# Reading the interface between a minibinder and an aspartyl protease

The surface this binder covers belongs to an aspartyl protease from Gammaproteobacteria. It consists mostly of strands, with contributions from a loop and a helix, and it mixes hydrophobic side chains with polar ones. The binder is a 76-residue miniprotein with three helices. Every structure described here is computed, and every gain, loss or lack of change is likewise an estimate rather than a measurement.

Target sequence, possibly one domain of the protein: MIKGYFNLRGELFFDIELKATDSSIVIVNALLDTGFTDWLAMNIQDIDSLGWSCIKTQEKQTAGGIIEFNHYAGTVFFDNQEMTIPVIGGGEFTHVLMGLQWLNNRRLVVDRKMDLLTLT

Starting binder: HKLSKKELAEIFVAQHLLYYNEMADDADAQAKVHEIFGDAVQFVQANDSPDVIKAKLAEYNAQFEELFAAYEKRKQ

Backbone model:
């Protein structure tokens, strides 16, 4: 069971561990954004400091044409598991955002009455 | 060149994005790409052998290819 917390505005936060390419660990307070349909989004300067791999935007023809991405492959620890996931980088992000993909095969409990936020 | 567990996972991130963006006009197909990728993330984190991971990721990629082939037929 993973416990999160609410901020003063009632937004949903979980702590996640980001693994830099030099194996250092950075703990971040990630905002769960149920309007975000992917895994992780964060400020590109923070991604650059972690050294994560930029995904090439050009692909040879077989499955389609050229695809342009502003994505990175990032390594995170969550629920005592190391995962490699896509990360969206941009200059506008002031939070690390967790998207809906974190809810796959999990139960989210948001209980403002009991001050309880959990993933299981 | 023998790929590590991490390198295989990074390649698979790129592969799923290719299919996800190729089918950007089909929300149901995109949802299926996400479901397959989520299953792959769970498999990779539960296994340590690169050979086992590589074989399973090839199976998941075949599912992307099937989704894409069906998508292309609908566009004809």
């Amino acid at each position: 069971m993973i416990k999160g917390y609410f901020n003063l505005r009632g937004e949903l936060f979980f702590d996640i561990e980001l693994k830099a390419t030099d194996s250092s660990i950075v703990i971040v307070n990630a905002l769960l954004d149920t309007g975000f349909t992917d895994w992780l989004a964060m400020n590109i300067q923070d991604i650059d400091s972690l050294g994560w791999s930029c995904i090439k935007t050009q692909e040879k023809q077989t499955a389609g044409g050229i695809i342009e991405f502003n994505h990175y492959a990032g390594t995170v620890f969550f629920d005592n598991q190391e995962m490699t996931i896509p990360v969206i980088g941009g200059g506008e992000f002031t939070h690390v955002l967790m998207g809906l993909q974190w809810l796959n095969n999990r139960r989210l409990v948001v209980d403002r009455k009991m001050d309880l936020l959990t993933l299981t | 060149h023998k790929l590590s567990k991490k390198e295989l996972a990074e390649i698979f991130v790129a592969q799923h994005l290719l299919y996800y963006n190729e089918m950007a006009d089909d929300a149901d197909a995109q949802a299926k790409v996400h479901e397959i990728f989520g299953d792959a993330v769970q498999f990779v984190q539960a296994n340590d052998s690169p050979d086992v991971i590589k074989a399973k990721l090839a199976e998941y990629n075949a599912q992307f290819e099937e989704l894409f082939a069906a998508y292309e037929k609908r566009k004809q």

At the outset, binder helix 1 lays A9, E10, V13, A14, H16 and L17 across target I55, H71, A73 and the stretch from T84 to P86. Helix 2 brings H34 to target Q101, while its F37, V41 and Q45 cover target W39, Q81, M83 and P86.

Each design is made from the best one so far, called the baseline, and compared with it. All replacements are in the binder.

## Helix 1 and its surroundings

Q: What happens when E22D shortens an acidic side chain on helix 1?

A: The modelled interface deteriorates sharply. E22 has no stable contact with the target, yet with aspartate the binder can no longer be placed reliably. The charge is unchanged, and the contacts do not explain the loss.

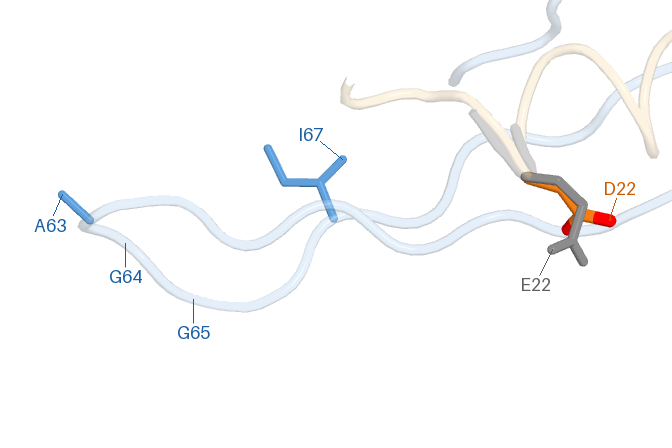
E22D is shown with the old side chain in gray, the new one in orange, and target A63, G64, G65 and I67 in blue. Throughout, dashed lines are the polar contacts of just the one model drawn; the text goes by what most predictions agree on, which may be fewer bonds.

Q: How does H16N, which exchanges a ring for a small amide, fare?

A: The predicted effect is negative. H16 on helix 1 rests against target P86, whereas the asparagine design has no dependable binding position. Aromatic rings often pack well against proline, so the smaller amide may give up useful surface.

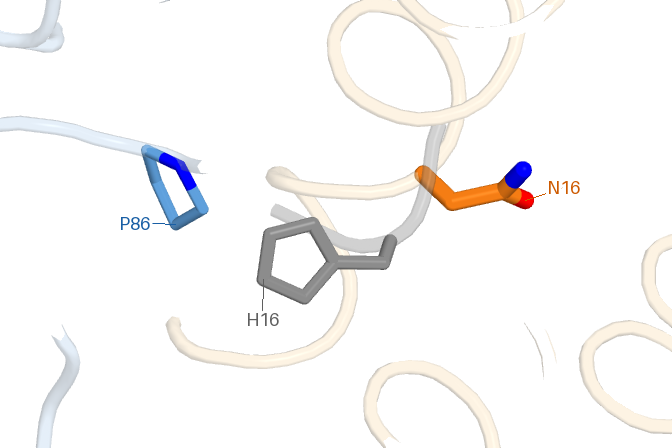
H16N is overlaid on the earlier pose beside target P86.

Q: What follows from combining A9E and N21Q on helix 1 with F68R on helix 3?

A: The combination is predicted to be highly damaging. Of the original residues, only A9 has a steady partner, target T84, and the new complex is uncertain. Glutamate may be too large for that spot, but its effect cannot be separated from the others.

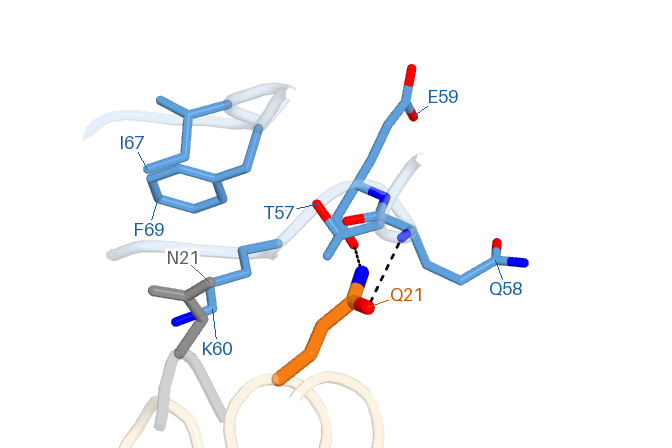
N21Q appears with target Q58, E59, K60, I67 and F69.

Q: Suppose A14F and L18I on helix 1 accompany F68N on helix 3?

A: The predicted effect is strongly negative. A14 sits against target I55, while L18 and F68 lack lasting target contacts. No trustworthy arrangement emerges afterward. A phenyl ring could crowd the space a methyl group occupies, although either companion might also contribute.

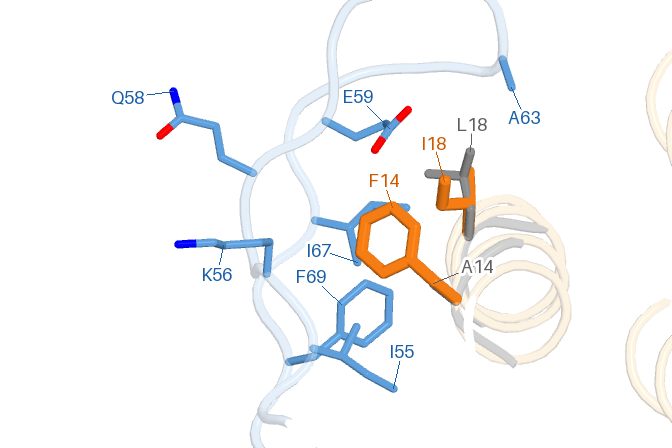
A14F and L18I are superimposed on the earlier pose near target I55, K56, Q58 and F69.

Q: Does the chemically modest pair E22Q and F68Y make a difference?

A: The modelled interface deteriorates. Neither original residue engages the target steadily, so direct contacts cannot say why the binder's placement becomes doubtful. An effect on its own helices is possible.

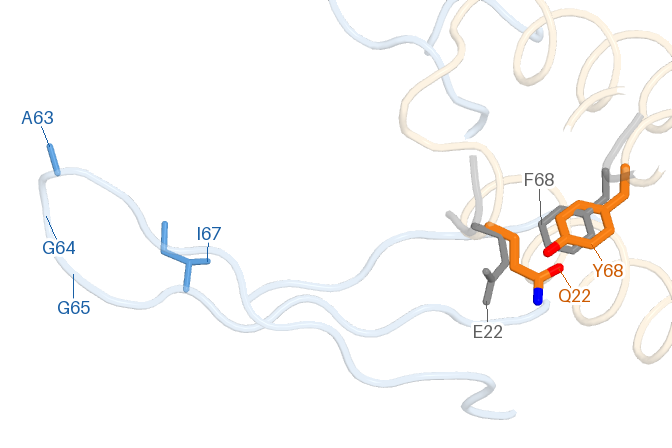
E22Q and F68Y are drawn with target A63, G64, G65 and I67.

Q: What about one replacement in each helix: K6G, D39N and F68L?

A: Together they are predicted to be severely damaging. K6 only grazes target T75 and T84, the other two have no regular partners there, and the variant finds no convincing position. Glycine may weaken helix 1, but that is an inference from general chemistry.

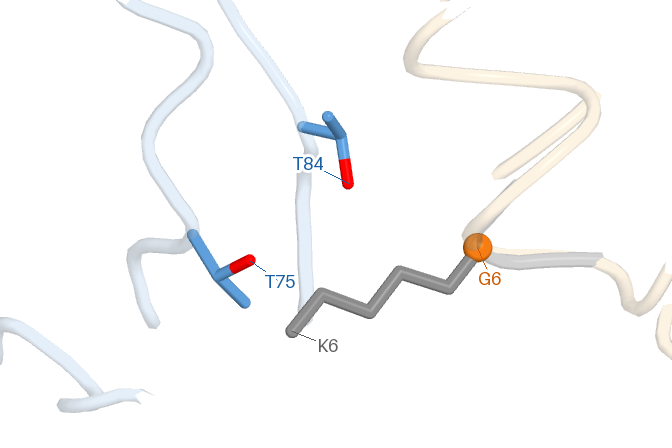
K6G is laid onto the earlier pose next to target T75 and T84.

Q: How does the interface respond to L18M on helix 1?

A: The replacement is predicted to be tolerated, with essentially no change. Neither leucine nor the more flexible methionine keeps contact with the target, which fits a neutral exchange of similar hydrophobic residues. The starting design remains the baseline.

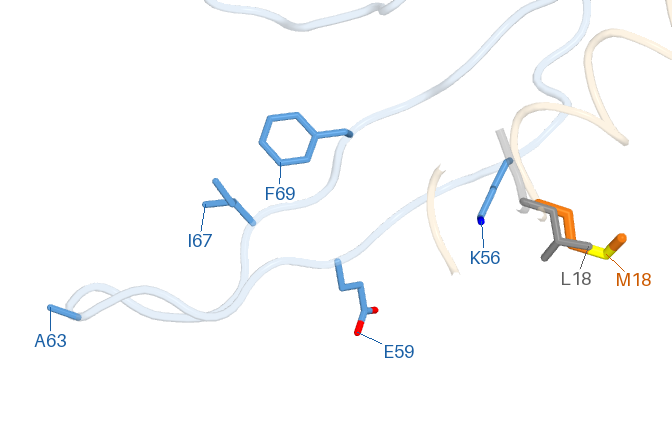
L18M is shown with target K56, E59, A63, I67 and F69.

Q: And N21D, which turns an amide on helix 1 into an acid?

A: The modelled interface improves greatly. N21 has no steady partner, but D21 lies against target K56 and forms a salt bridge with it. Because asparagine and aspartate are nearly the same size, the negative charge facing the lysine is the likely cause. N21D enters the baseline.

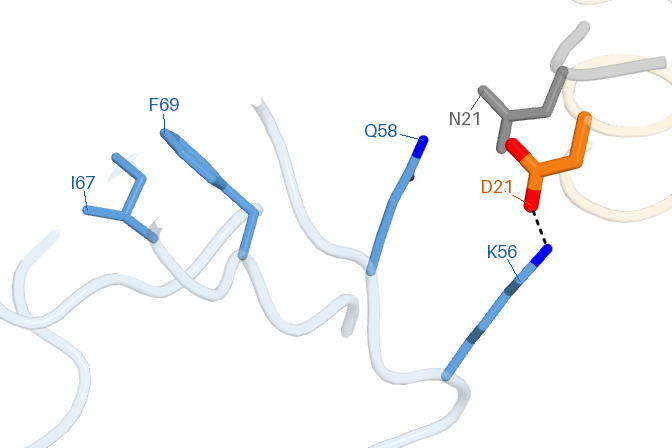
N21D appears beside target K56, Q58, I67 and F69.

## The strand surface around target I55, A73 and P86

Q: What comes of A14W on helix 1 together with F37I on helix 2?

A: The predicted effect is heavily negative. In the baseline, A14 meets target I55 and F37 lies against target W39 and P86. The variant cannot be positioned with confidence. Tryptophan may overfill the first site, isoleucine may lose aromatic packing at the second, or both may happen.

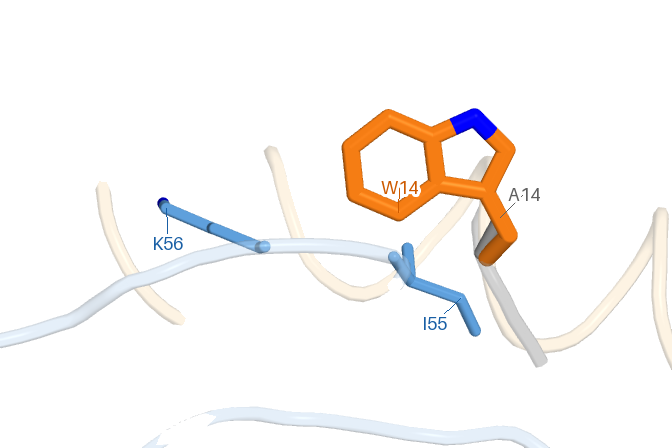
A14W is overlaid on the earlier pose with target I55 and K56.

Q: Target A73 is nonpolar, so what does E10F do opposite it?

A: The modelled interface deteriorates badly. E10 leans on target A73, presumably through the hydrocarbon part of its side chain, and phenylalanine leaves the complex poorly defined. A rigid ring may not fit where flexible glutamate does, or the charge may matter in a way the contacts do not reveal.

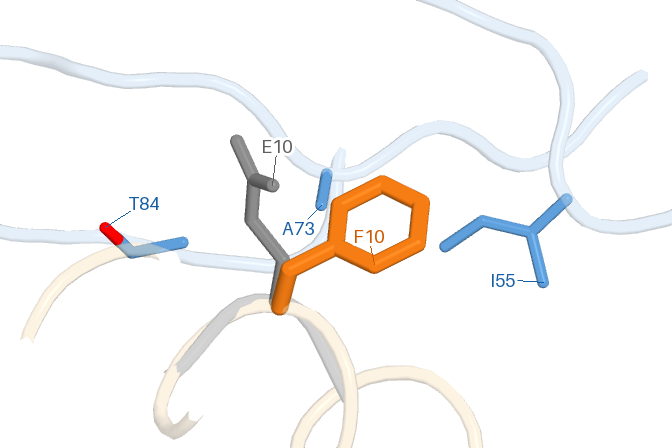
E10F is drawn with target I55, A73 and T84.

Q: How do E10A, A14L and L17Y, on successive turns of helix 1, work together?

A: They are predicted to be very damaging. E10 touches target A73, A14 touches I55, and L17 touches I55 and H71. No reliable contacts can be assigned afterward. Crowding at binder position 14 is again plausible, so this says little about tyrosine at 17 alone.

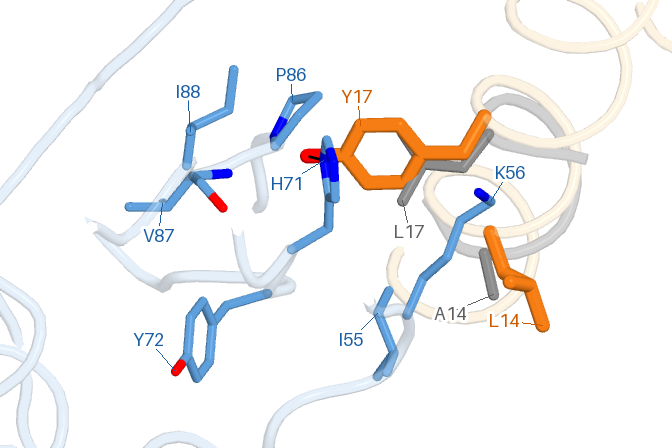
L17Y and A14L appear among target I55, H71, Y72, P86 and I88.

Q: What if V13S on helix 1 is paired with H34E on helix 2?

A: A large negative effect is predicted. V13 nestles among target A73, T84, I85 and P86, while H34 lies against target D38 and Q101. The new design has no well-defined placement. Serine probably sacrifices hydrophobic packing, and glutamate could be repelled by target D38, but neither is tested alone.

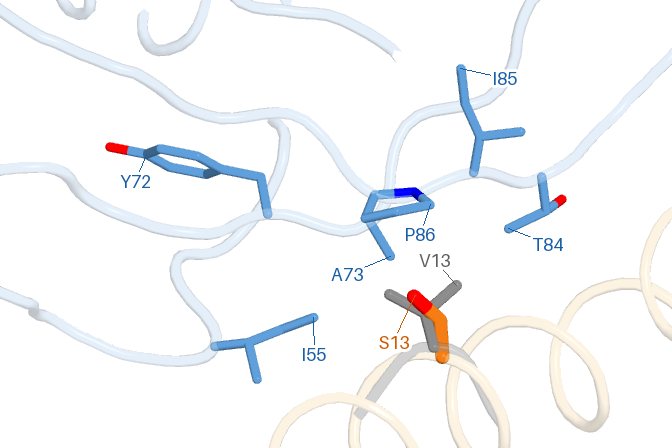
V13S is superimposed on the earlier pose amid target A73, T84, I85 and P86.

## The span from target H71 to the D38 loop

Q: What is the effect of enlarging two hydrophobic residues, with L17W on helix 1 and V41L on helix 2?

A: The pair is predicted to be advantageous. Where L17 meets target I55 and H71, W17 keeps H71, extends across P86, V87 and I88, and hydrogen-bonds to the backbone of Y72. Its indole offers both a broad face and an NH donor, which seems well suited to this patch.

L41 retains the contacts of valine with target M83 and I85 but loses W39. Elsewhere, binder D21 and H34 gain hydrogen bonds to target H71 and D38 respectively, binder F37 reaches target I85, and binder Q45 stops packing against target Q81. The benefit belongs to the pair, and both replacements join the baseline.

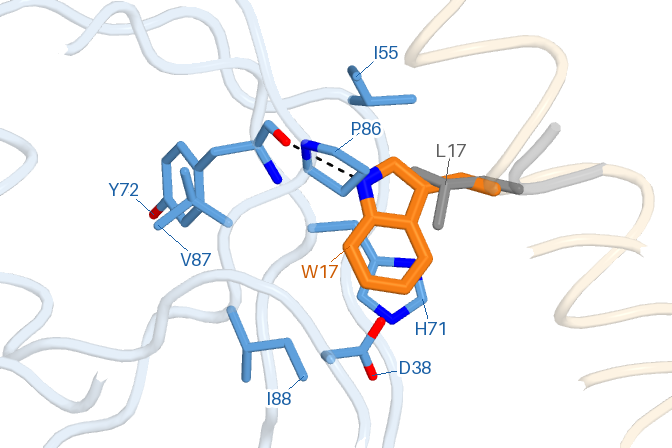
L17W is shown with target H71, Y72, P86, V87 and I88.

Q: Where does L3P, in a loop, lead when combined with H16Y and Y19F on helix 1?

A: The modelled interface improves. Y16 preserves the histidine's packing against target P86 and adds a hydrogen bond to target D38. Meanwhile, binder H34 loses its packing and hydrogen bond with D38, along with a hydrogen bond to the backbone of target T37.

Tyrosine may be long enough to serve both the proline and the aspartate. Positions 3 and 19 have no persistent target contact before or after, though they could help indirectly. All three replacements are carried forward.

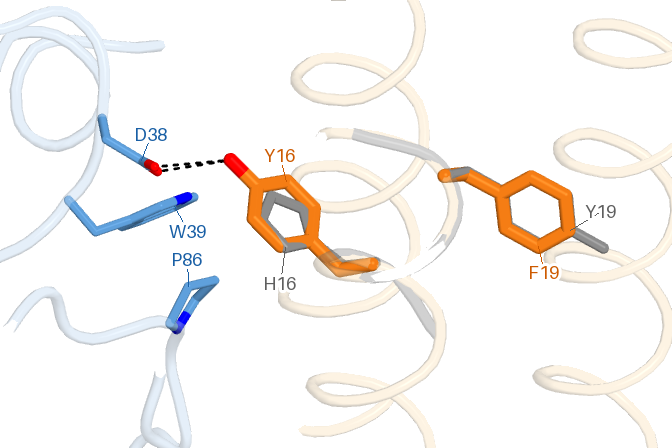
H16Y and Y19F appear with target D38, W39 and P86.

## The strand around target T84, and binder helix 3

Q: What do E10H and V13T do to helix 1's side of the interface?

A: The predicted effect is strongly negative. E10 contacts target A73, and V13 contacts target I55, A73, T84, I85 and P86. After the replacements, the binding geometry is unresolved. Threonine resembles valine in shape but brings a hydroxyl into largely nonpolar surroundings, which may be costly. The histidine could share responsibility.

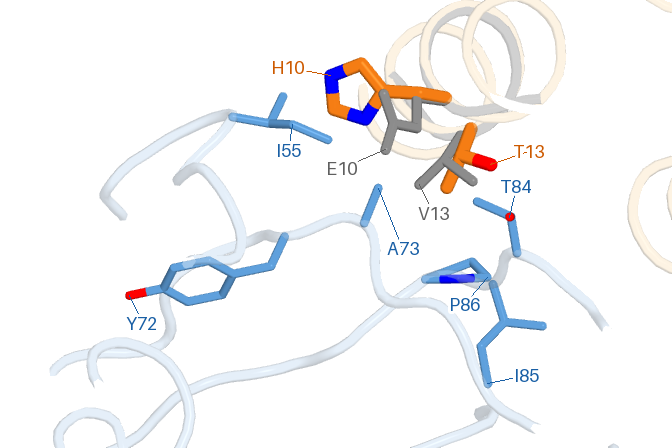
V13T and E10H are laid onto the earlier pose near target I55, A73, T84 and P86.

Q: Does N61K, adding a positive charge to helix 3, matter?

A: The predicted effect is about neutral. Neither asparagine nor lysine holds a contact with the target, so the charge presumably has little to act on there. The baseline keeps N61.

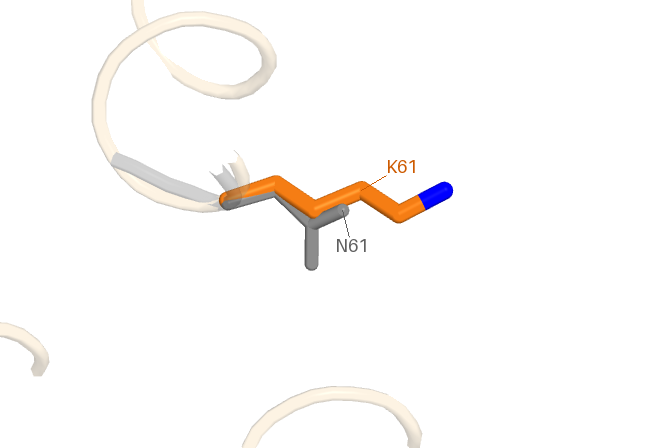
N61K is shown with no target residue near enough to draw.

Q: How does A9R on helix 1 fare by itself?

A: The modelled interface deteriorates greatly. A9 rests on target T84, while the arginine design lacks a credible placement. Since the earlier design containing A9E also suffers, limited room would explain both results more simply than the sign of the charge.

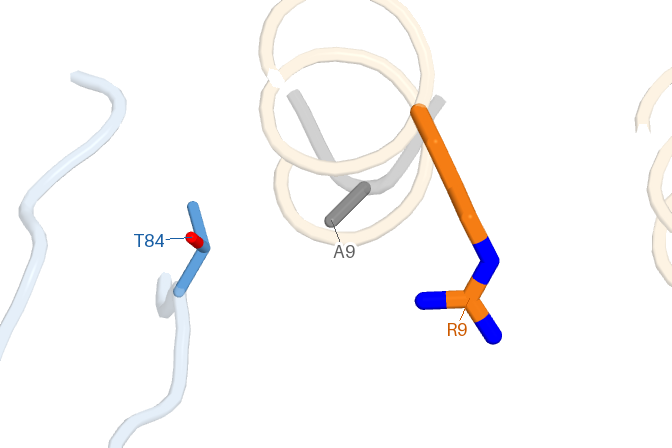
A9R is drawn beside target T84.

## Where helices 1 and 2 meet target I85 and P86

Q: What results from V13W and D21A on helix 1, plus L41S on helix 2?

A: The set is predicted to be severely damaging. It puts a bulky ring in valine's place among target I55, A73 and P86, removes the carboxylate that engages target K56 and H71, and takes leucine away from target M83 and I85. The binder's position becomes uncertain, and any of these changes could account for it.

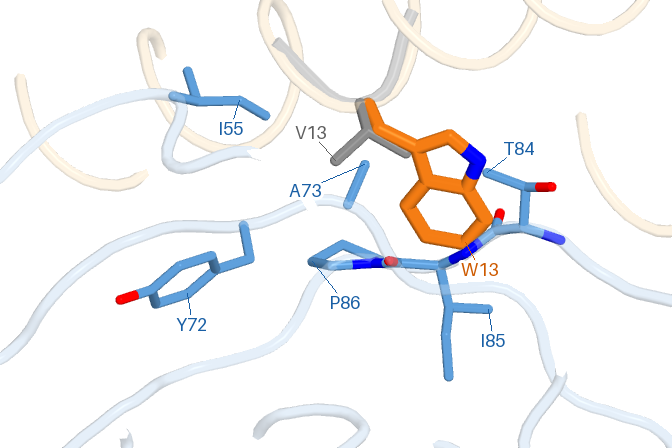
V13W is overlaid on the earlier pose among target I55, A73, T84, I85 and P86.

Q: What happens when aromatic residues are exchanged for others, through W17F and F37Y?

A: The predicted effect is negative. F17 touches target I55, H71, P86 and I88, but loses V87 and has no donor for the backbone of Y72. Y37 keeps target W39 and P86, loses I85, and hydrogen-bonds to the backbone of T84.

Binder K6 also gains a hydrogen bond to target T75. However, binder D21 loses its salt bridge to target K56, and binder V13 and L41 lose contact with target T84 and I85 respectively. The new hydrogen bonds apparently fail to compensate, and neither replacement is kept.

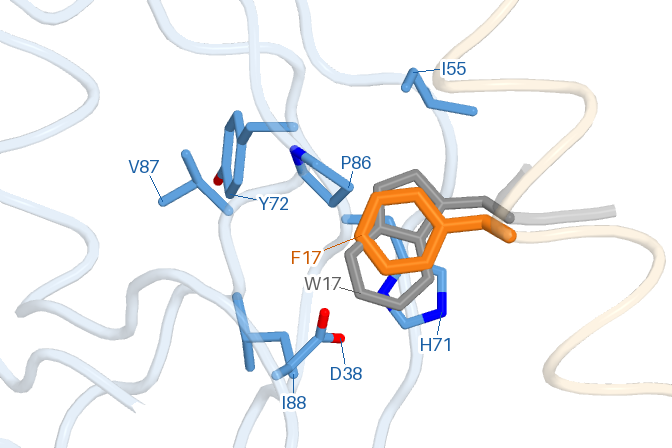
W17F appears with target I55, H71, Y72, P86, V87 and I88.

## The whole interface

The best design carries L3P, H16Y, L17W, Y19F, N21D and V41L. Its interface is confidently modelled and predicted to be far better than the starting one.

Final binder: HKPSKKELAEIFVAQYWLFYDEMADDADAQAKVHEIFGDALQFVQANDSPDVIKAKLAEYNAQFEELFAAYEKRKQ

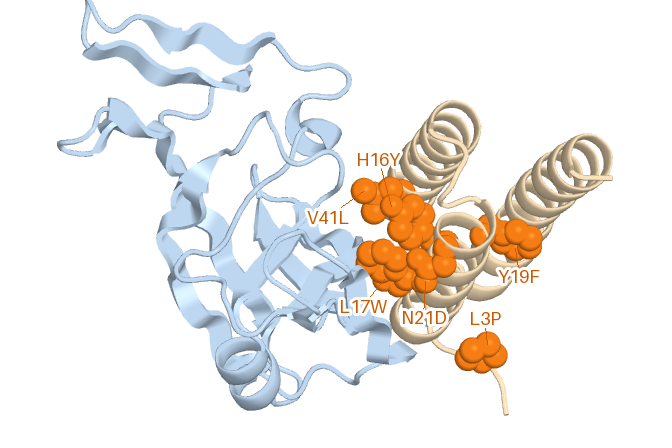
The final complex shows the target in pale blue and the binder in pale orange, with side chains that differ from the start as orange spheres.

The predictions favor a closely fitted hydrophobic center with specific polar partners around it. On binder helix 1, that means compact, nonpolar V13 among target I55, A73 and T84 to P86, flanked by small alanines at 9 and 14, with E10 retained against target A73. The clearest single gain is an acid at 21, which pairs with target K56.

They also favor aromatic residues that can donate hydrogen bonds: Y16 toward target D38, and W17 toward the backbone of target Y72, both packing against P86. Each arrives with other replacements, so its individual share is uncertain. On helix 2, hydrophobic F37 and L41 cover target W39, M83, I85 and P86, while polar H34 and Q45 hydrogen-bond to target Q101 and Q81 respectively.

Single replacements argue against arginine at binder position 9, phenylalanine at 10 and asparagine at 16. Combined ones suggest, less firmly, avoiding bulk at 14 and polar or oversized residues at 13. The predictions also favor keeping E22, a reminder that a residue without a steady target contact is not always free to change.